# Fitting a helical minibinder to the hca operon activator

A protein surface that mixes greasy and charged side chains poses a double problem: a binder must shield the former from water without burying the latter unpaired. Here that surface belongs to a bacterial LysR family transcriptional activator of the hca operon, and the binder has 92 residues. All structures and outcomes below are computational predictions, not measurements, so experiments might show different effects on binding.

Target sequence: MELRHLRYFIGVVETGSFTAAAEHLHTAQPSLSRQIRDLEAYVGTTLLTRTSRHLELTNAGRVFLDEARLTLAQAEGFYPISTDGLKRADKLHITFACNWL

Starting binder: SSIEDKILFLLKARFTLRLLEENGKNISEKSSIKVIKAFKKIIKDEDNEELKTLIKDALKKLKKAKSSEERYSILKEFKDKFEKILIKENNQ

In silico complex, binder last:
């Protein structure tokens, strides 16, 4: 699981289609679909309702979208801005088993 | 990377707590304790007595709670305090 999975999820939501998102992200649609399934397995719940013509966020998907956008903004702050911020994040060894459901 | 992994673990923790807050009608004692025990495992290598005390207090409260509303309140308080401790450390 990598930060690109968050970018891929947001891309699918913003374009409204796996096909359009795959084009914008310069990837194949089957690969994008698989990575979204991997993301859903990682977080332990379904984020998107997949139909042939419509994508909809689940309730969990709406919550995750907000958190994913915030996380990317914070990650950009950590990576390009300060080694001190990176050192503090590294002191918090956070391992989390997320299967609460 | 190691830092990327920690960012993603923190995301997963925040997402799950927020999802419980929004769907909190059926927060079982077992599920709520499982959340706090995951945080205990996450911080096991940290030398931070505030976080250790916060976890112990949350577990004690959850074991005595008799309703989903009590468990929700305990988890929300835990999340808010945990974040404040992280912010305090980041500003030092």

Each design adds mutations to the parent, the best binder so far. They come in pairs, so an outcome can rarely be assigned to one alone.

## Helix 1 and neighbouring binder positions

K12N/N90L scores below the parent. In the parent, the binder's Lys12 in helix 1 lies against target Tyr42 and hydrogen-bonds to its backbone, while Asn90 in helix 4 has no lasting contact. The new complex cannot be placed reliably, but asparagine may be too short to replace lysine.

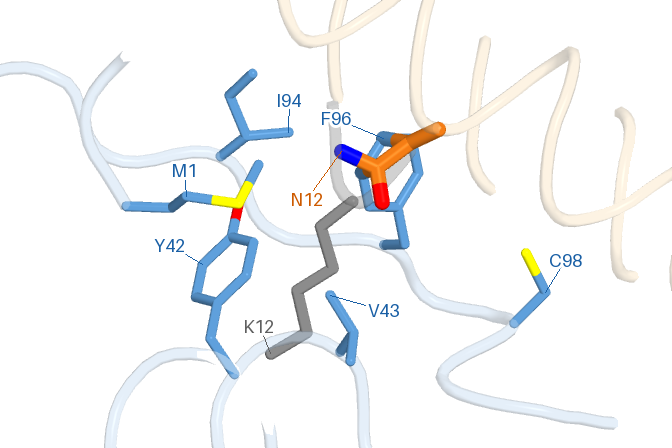
K12N near target Met1, Tyr42 and Val43, with the old side chain gray, the new one orange and target residues blue. Here and below, any dashes link polar atoms that lie close in one sampled model; the text follows the consensus of the predictions, so the two can differ.

F15R/T16I is predicted to be severely damaging. The binder's Phe15 sits among target Val43, Thr45, Ala60, Val63 and Phe64, whereas Thr16 makes no steady contact. No dependable pose emerges, plausibly because arginine brings a charge into a largely nonpolar pocket.

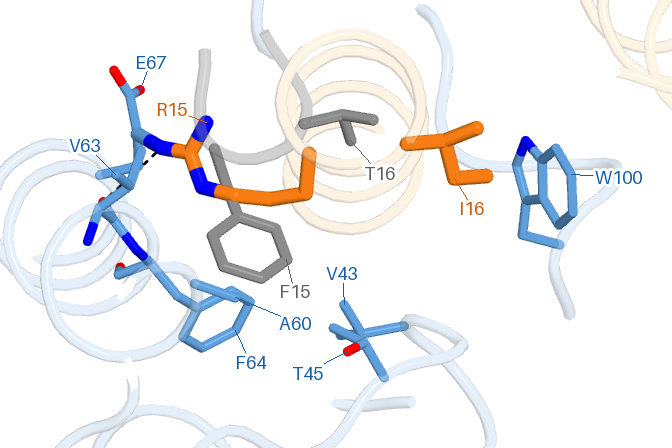
F15R/T16I with target Val43, Thr45, Ala60, Val63 and Phe64.

A38S/E46V is predicted to be tolerated, with no real change. Binder position 38 in helix 2 stays off the target, and loop position 46 gives up its contact with target Leu92. As the pose shifts, the binder's Ile7 and Arg14 reach target Phe96 and Trp100, respectively, perhaps compensating. The parent stays.

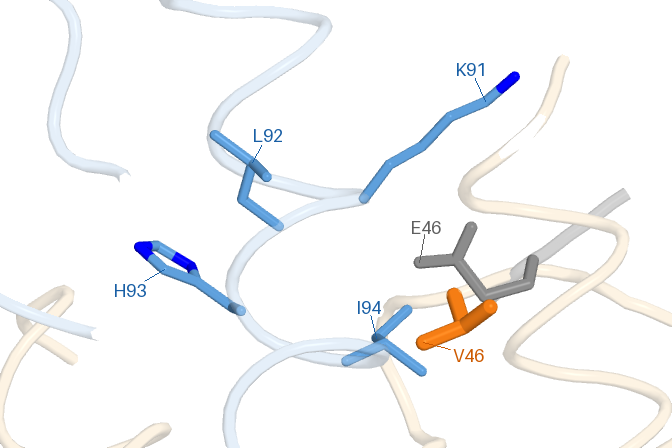
E46V with target Lys91, Leu92, His93 and Ile94.

For L11R/V35K, the predicted effect is strongly negative. The binder's Leu11 rests against target Leu6, Phe64 and Glu67, while Val35 lies outside the interface. The new pose is uncertain. Although arginine could in principle pair with Glu67, it probably suits the hydrophobic neighbours poorly, and Lys35 might disturb the binder's own fold.

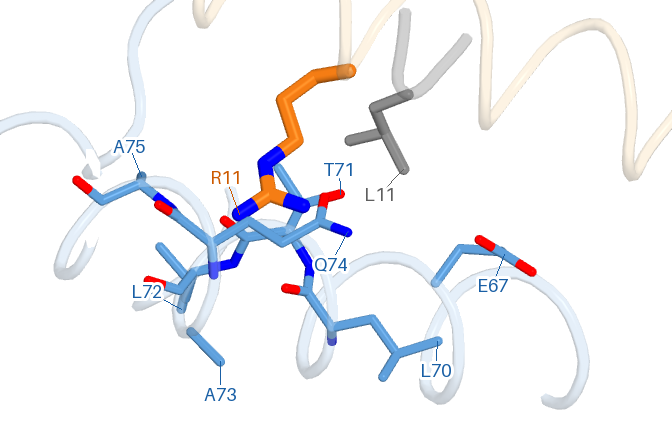
L11R, laid onto the parent's pose, with target Glu67, Leu70, Thr71 and Gln74.

L11Y/R18Q underperforms by a wide margin in silico. It replaces the same leucine along with the binder's Arg18, which touches target Val63 and forms salt bridges with Asp66 and Glu67. Again the model finds no trustworthy arrangement. Tyrosine may be too bulky for leucine's place, and neutral glutamine cannot form salt bridges.

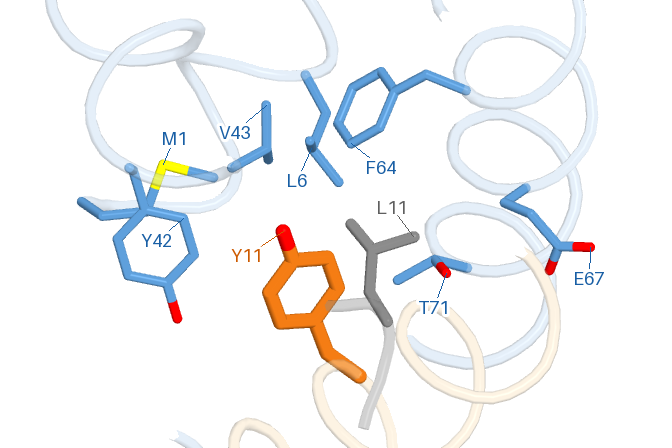
L11Y, laid onto the parent's pose, with target Leu6, Phe64 and Glu67.

K6S/K12M scores level with the parent, which is retained. Binder position 6 contacts the target in neither form. Met12 lacks lysine's hydrogen bond but touches target Met1, Tyr42 and Val43 in a shifted pose. This suggests that a long, flexible side chain can serve here without a charge.

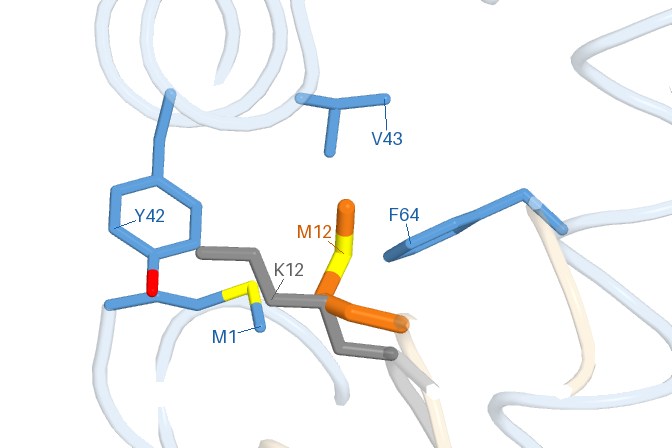
K12M, with the old binder laid onto the new pose, beside target Met1, Tyr42 and Val43.

## The target's N-terminus and the binder's periphery

L8M/K79N outperforms the parent in silico and takes its place. The binder's Met8 meets the same target residues as leucine did (Met1, Glu2, Leu3 and Leu6), and position 79 in helix 4 remains out of contact. The pose shifts, and flexible methionine may settle more comfortably, but the contacts do not explain the gain.

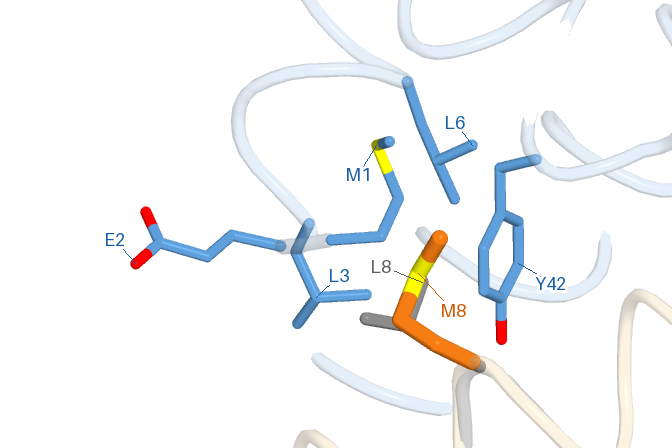
L8M with target Met1, Glu2, Leu3, Leu6 and Tyr42.

D5E/E83N is predicted to be advantageous and is also carried forward. Binder position 5 has no stable target partner before or after, and position 83 only grazes target Gln74 in either form. Glutamate generally favors helices more than aspartate does, although the interface itself offers no explanation.

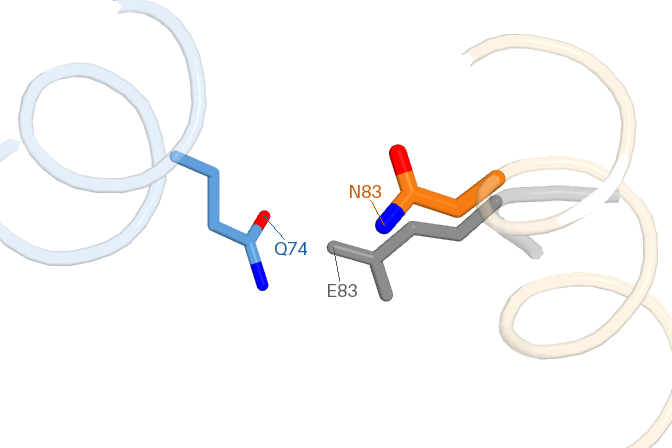
E83N with target Gln74.

A38F/N79K, which restores the original lysine, scores far below the parent. Neither binder position engages the target, yet the pose moves. The binder's Leu10 and Phe39 gain contact with target Trp100, while Arg14 loses a hydrogen bond to target Thr71 that this parent has. The effect is presumably indirect, perhaps through a bulky ring disturbing the binder's helix packing.

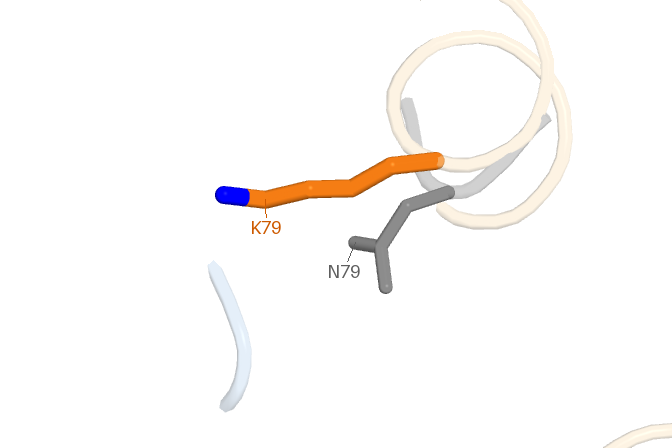
N79K, with the old binder laid onto the new pose and no target residue close enough to draw.

## The face of helix 1 and the end of helix 4

R14K/T16Y is expected to hurt substantially. The binder's Lys14 keeps arginine's salt bridge with target Glu67 and touches Trp100, but lacks the bond to Thr71. Binder Tyr16 newly contacts target Val43 and hydrogen-bonds to its backbone. These additions come with a shifted pose, so new contacts need not mean a better overall fit.

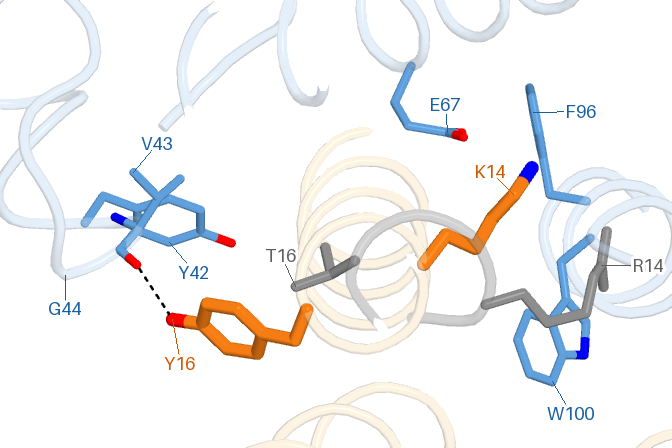
R14K/T16Y, with the old binder laid onto the new pose, near target Val43, Glu67 and Trp100.

With M8Q/F15L, the predicted effect is sharply negative. The parent's Met8 covers the target's N-terminal residues and Tyr42, while its Phe15 occupies the pocket beside target Phe64. The new binder has no reliable placement. Glutamine is probably too polar for the first site, and leucine may underfill the second.

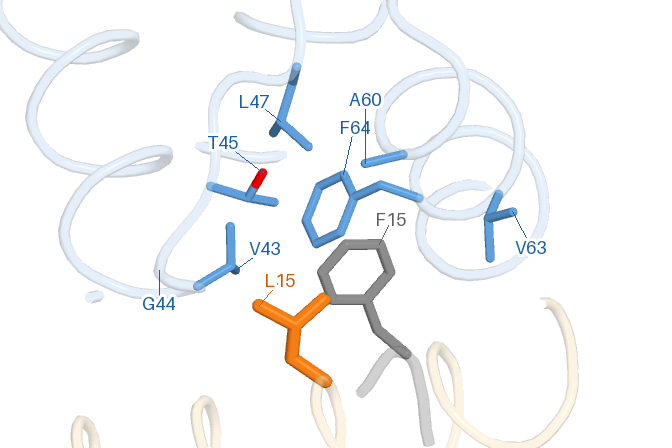
F15L, laid onto the parent's pose, with target Val43, Thr45, Ala60, Val63 and Phe64.

T16I/I87K scores well below the parent. Binder position 16 remains without a partner, and Lys87 in helix 4 loses isoleucine's contact with target Phe78. The pose shifts, and the bond from binder Arg14 to target Thr71 disappears. Replacing a hydrophobic contact with a charge is a plausible cost.

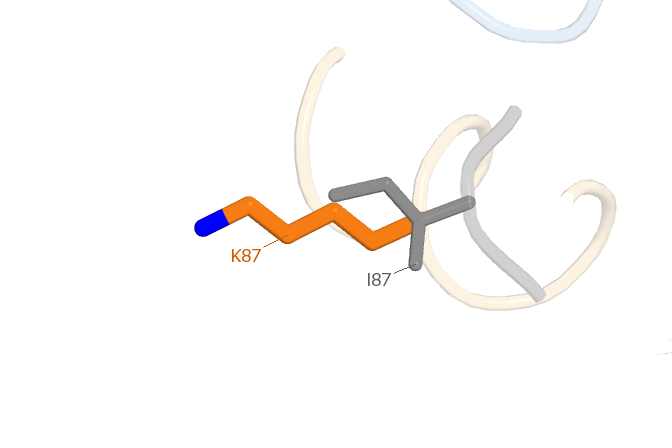
I87K, with the old binder laid onto the new pose and no target residue within drawing range.

K12W/N90I is predicted to be very damaging. The binder's Trp12 touches target Tyr42 and Val43 but lacks lysine's hydrogen bond, and Ile90 trades asparagine's contact with target Phe78 for a brush with His93. Binder Glu4 and Met8 both lose interactions with target Leu3, and binder Phe15 loses target Val43. Since methionine was tolerated at position 12 without that hydrogen bond, the ring's bulk is the likelier problem there.

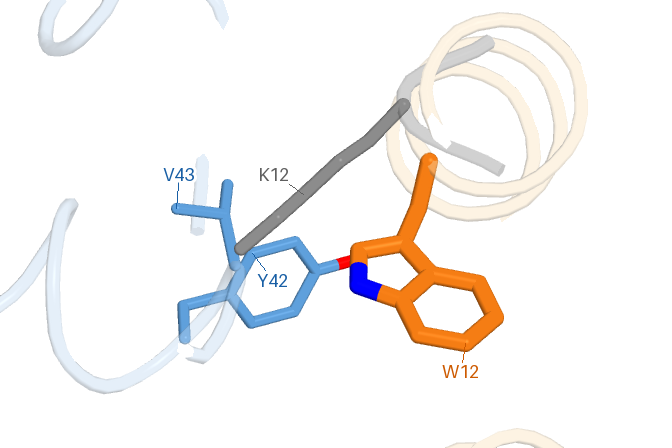
K12W, with the old binder laid onto the new pose, beside target Tyr42 and Val43.

R14K/I87K underperforms heavily in silico. In the shifted pose, the binder's Lys14 only skims target Glu67, Phe96 and Trp100, without arginine's salt bridge or hydrogen bond. Binder Lys87 again loses target Phe78. Each mutation has already appeared in a poorly scoring pair, which casts suspicion on both without separating them.

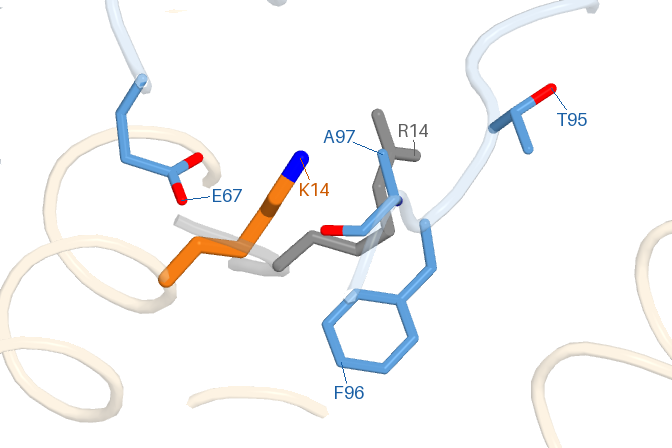
R14K, with the old binder laid onto the new pose, near target Glu67, Thr95, Phe96 and Ala97.

## The target's C-terminal segment and the binder's flanks

I42T/N90L is expected to help, and becomes the parent. In helix 2, the binder's Thr42 reaches target Tyr42, where isoleucine had no steady contact. Binder position 90 leaves target Phe78 to lie against His93, adding a backbone hydrogen bond. As the pose shifts, binder Ile7 and Leu10 meet target Phe96 and Trp100, respectively, and this nonpolar coverage may explain the gain.

Binder Arg14 loses its bond to target Thr71 here too, so that bond appears dispensable. N90L scored lower alongside K12N, a reminder that the accompanying mutation and the parent both matter.

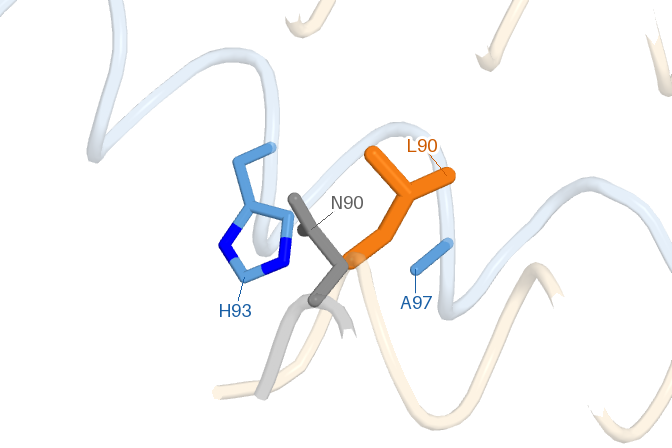
N90L, with the old binder laid onto the new pose, beside target His93 and Ala97.

K6G/E46V scores about the same as the parent and is not kept. Neither binder position holds a target contact before or after. The pose adjusts, with binder Arg14 and Asn83 gaining hydrogen bonds to target Thr71 and Gln74, respectively, while binder Ile7 leaves target Phe96. Such gains and losses may cancel.

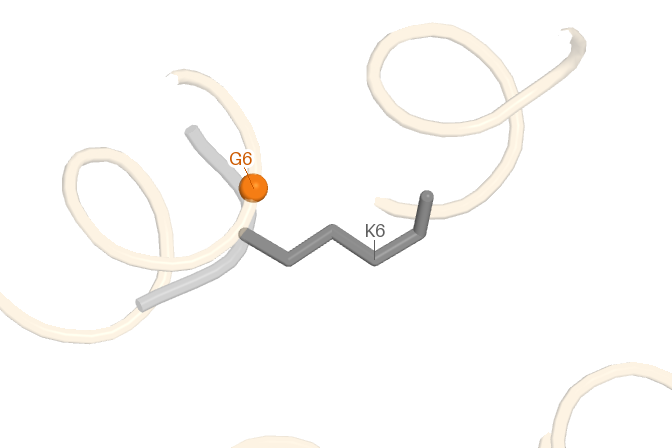
K6G, with no target residue near enough to draw.

K12F/I87F scores far below the parent. The binder's Phe12 touches target Val43 but gives up both the packing and the hydrogen bond with Tyr42. Binder Phe87 keeps isoleucine's present partners, target Trp100 and Leu101, and adds Phe96 and Ala97. Elsewhere, target Arg62 gains a salt bridge with binder Glu22 but also sits near the like-charged binder Arg18. As with tryptophan, a rigid ring at position 12 may fit poorly, though Phe87 could share the blame.

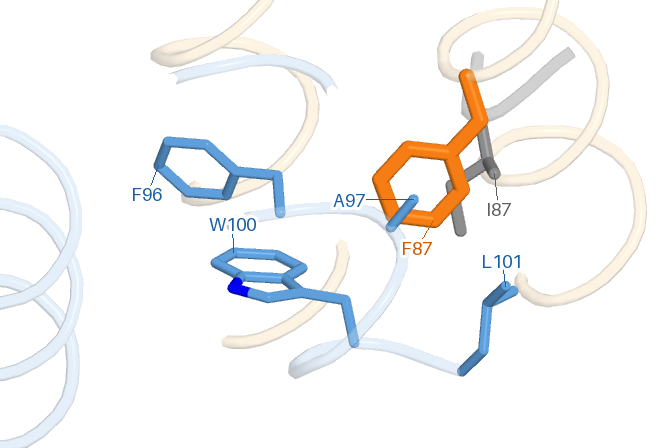
I87F with target Phe96, Ala97, Trp100 and Leu101.

## The whole interface

The best design carries D5E/L8M/I42T/K79N/E83N/N90L. It scores far above the starting binder, and its interface is predicted with confidence.

Final binder: SSIEEKIMFLLKARFTLRLLEENGKNISEKSSIKVIKAFKKTIKDEDNEELKTLIKDALKKLKKAKSSEERYSILKEFNDKFNKILIKELNQ

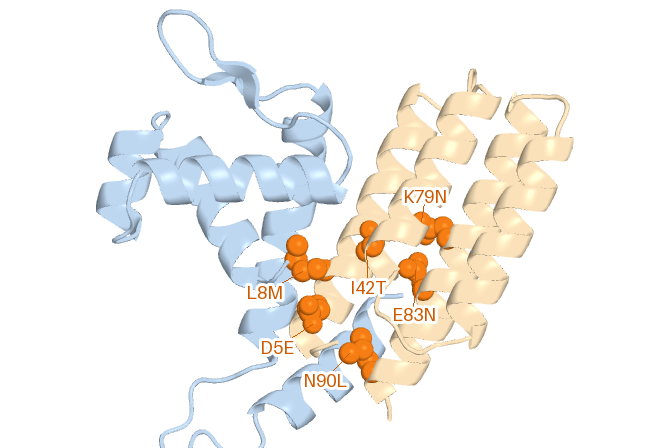
The final complex, with the target pale blue, the binder pale orange and side chains that differ from the start shown as orange spheres.

The predictions favor a binder whose helix 1 carries most of the interface. Its hydrophobic core is methionine at position 8 against the target's N-terminus, leucine at 11 against target Leu6 and Phe64, and phenylalanine at 15 in the pocket around target Val43, Ala60 and Val63. Arginines at 14 and 18 face target Glu67, with Arg18 forming salt bridges to it and to Asp66. Position 12 suits a long, flexible lysine or methionine beside target Tyr42, which binder Thr42 also touches.

On the flank, the models favor aliphatic side chains at binder positions 7, 10, 87 and 90, covering the target from Leu92 to Leu101. Binder positions 6 and 46 appear permissive. With the caution that every mutation came paired, the predictions argue against charges at 11, 15 and 87, glutamine at 8, a smaller side chain at 15, aromatic rings at 11 and 12, and replacing either arginine.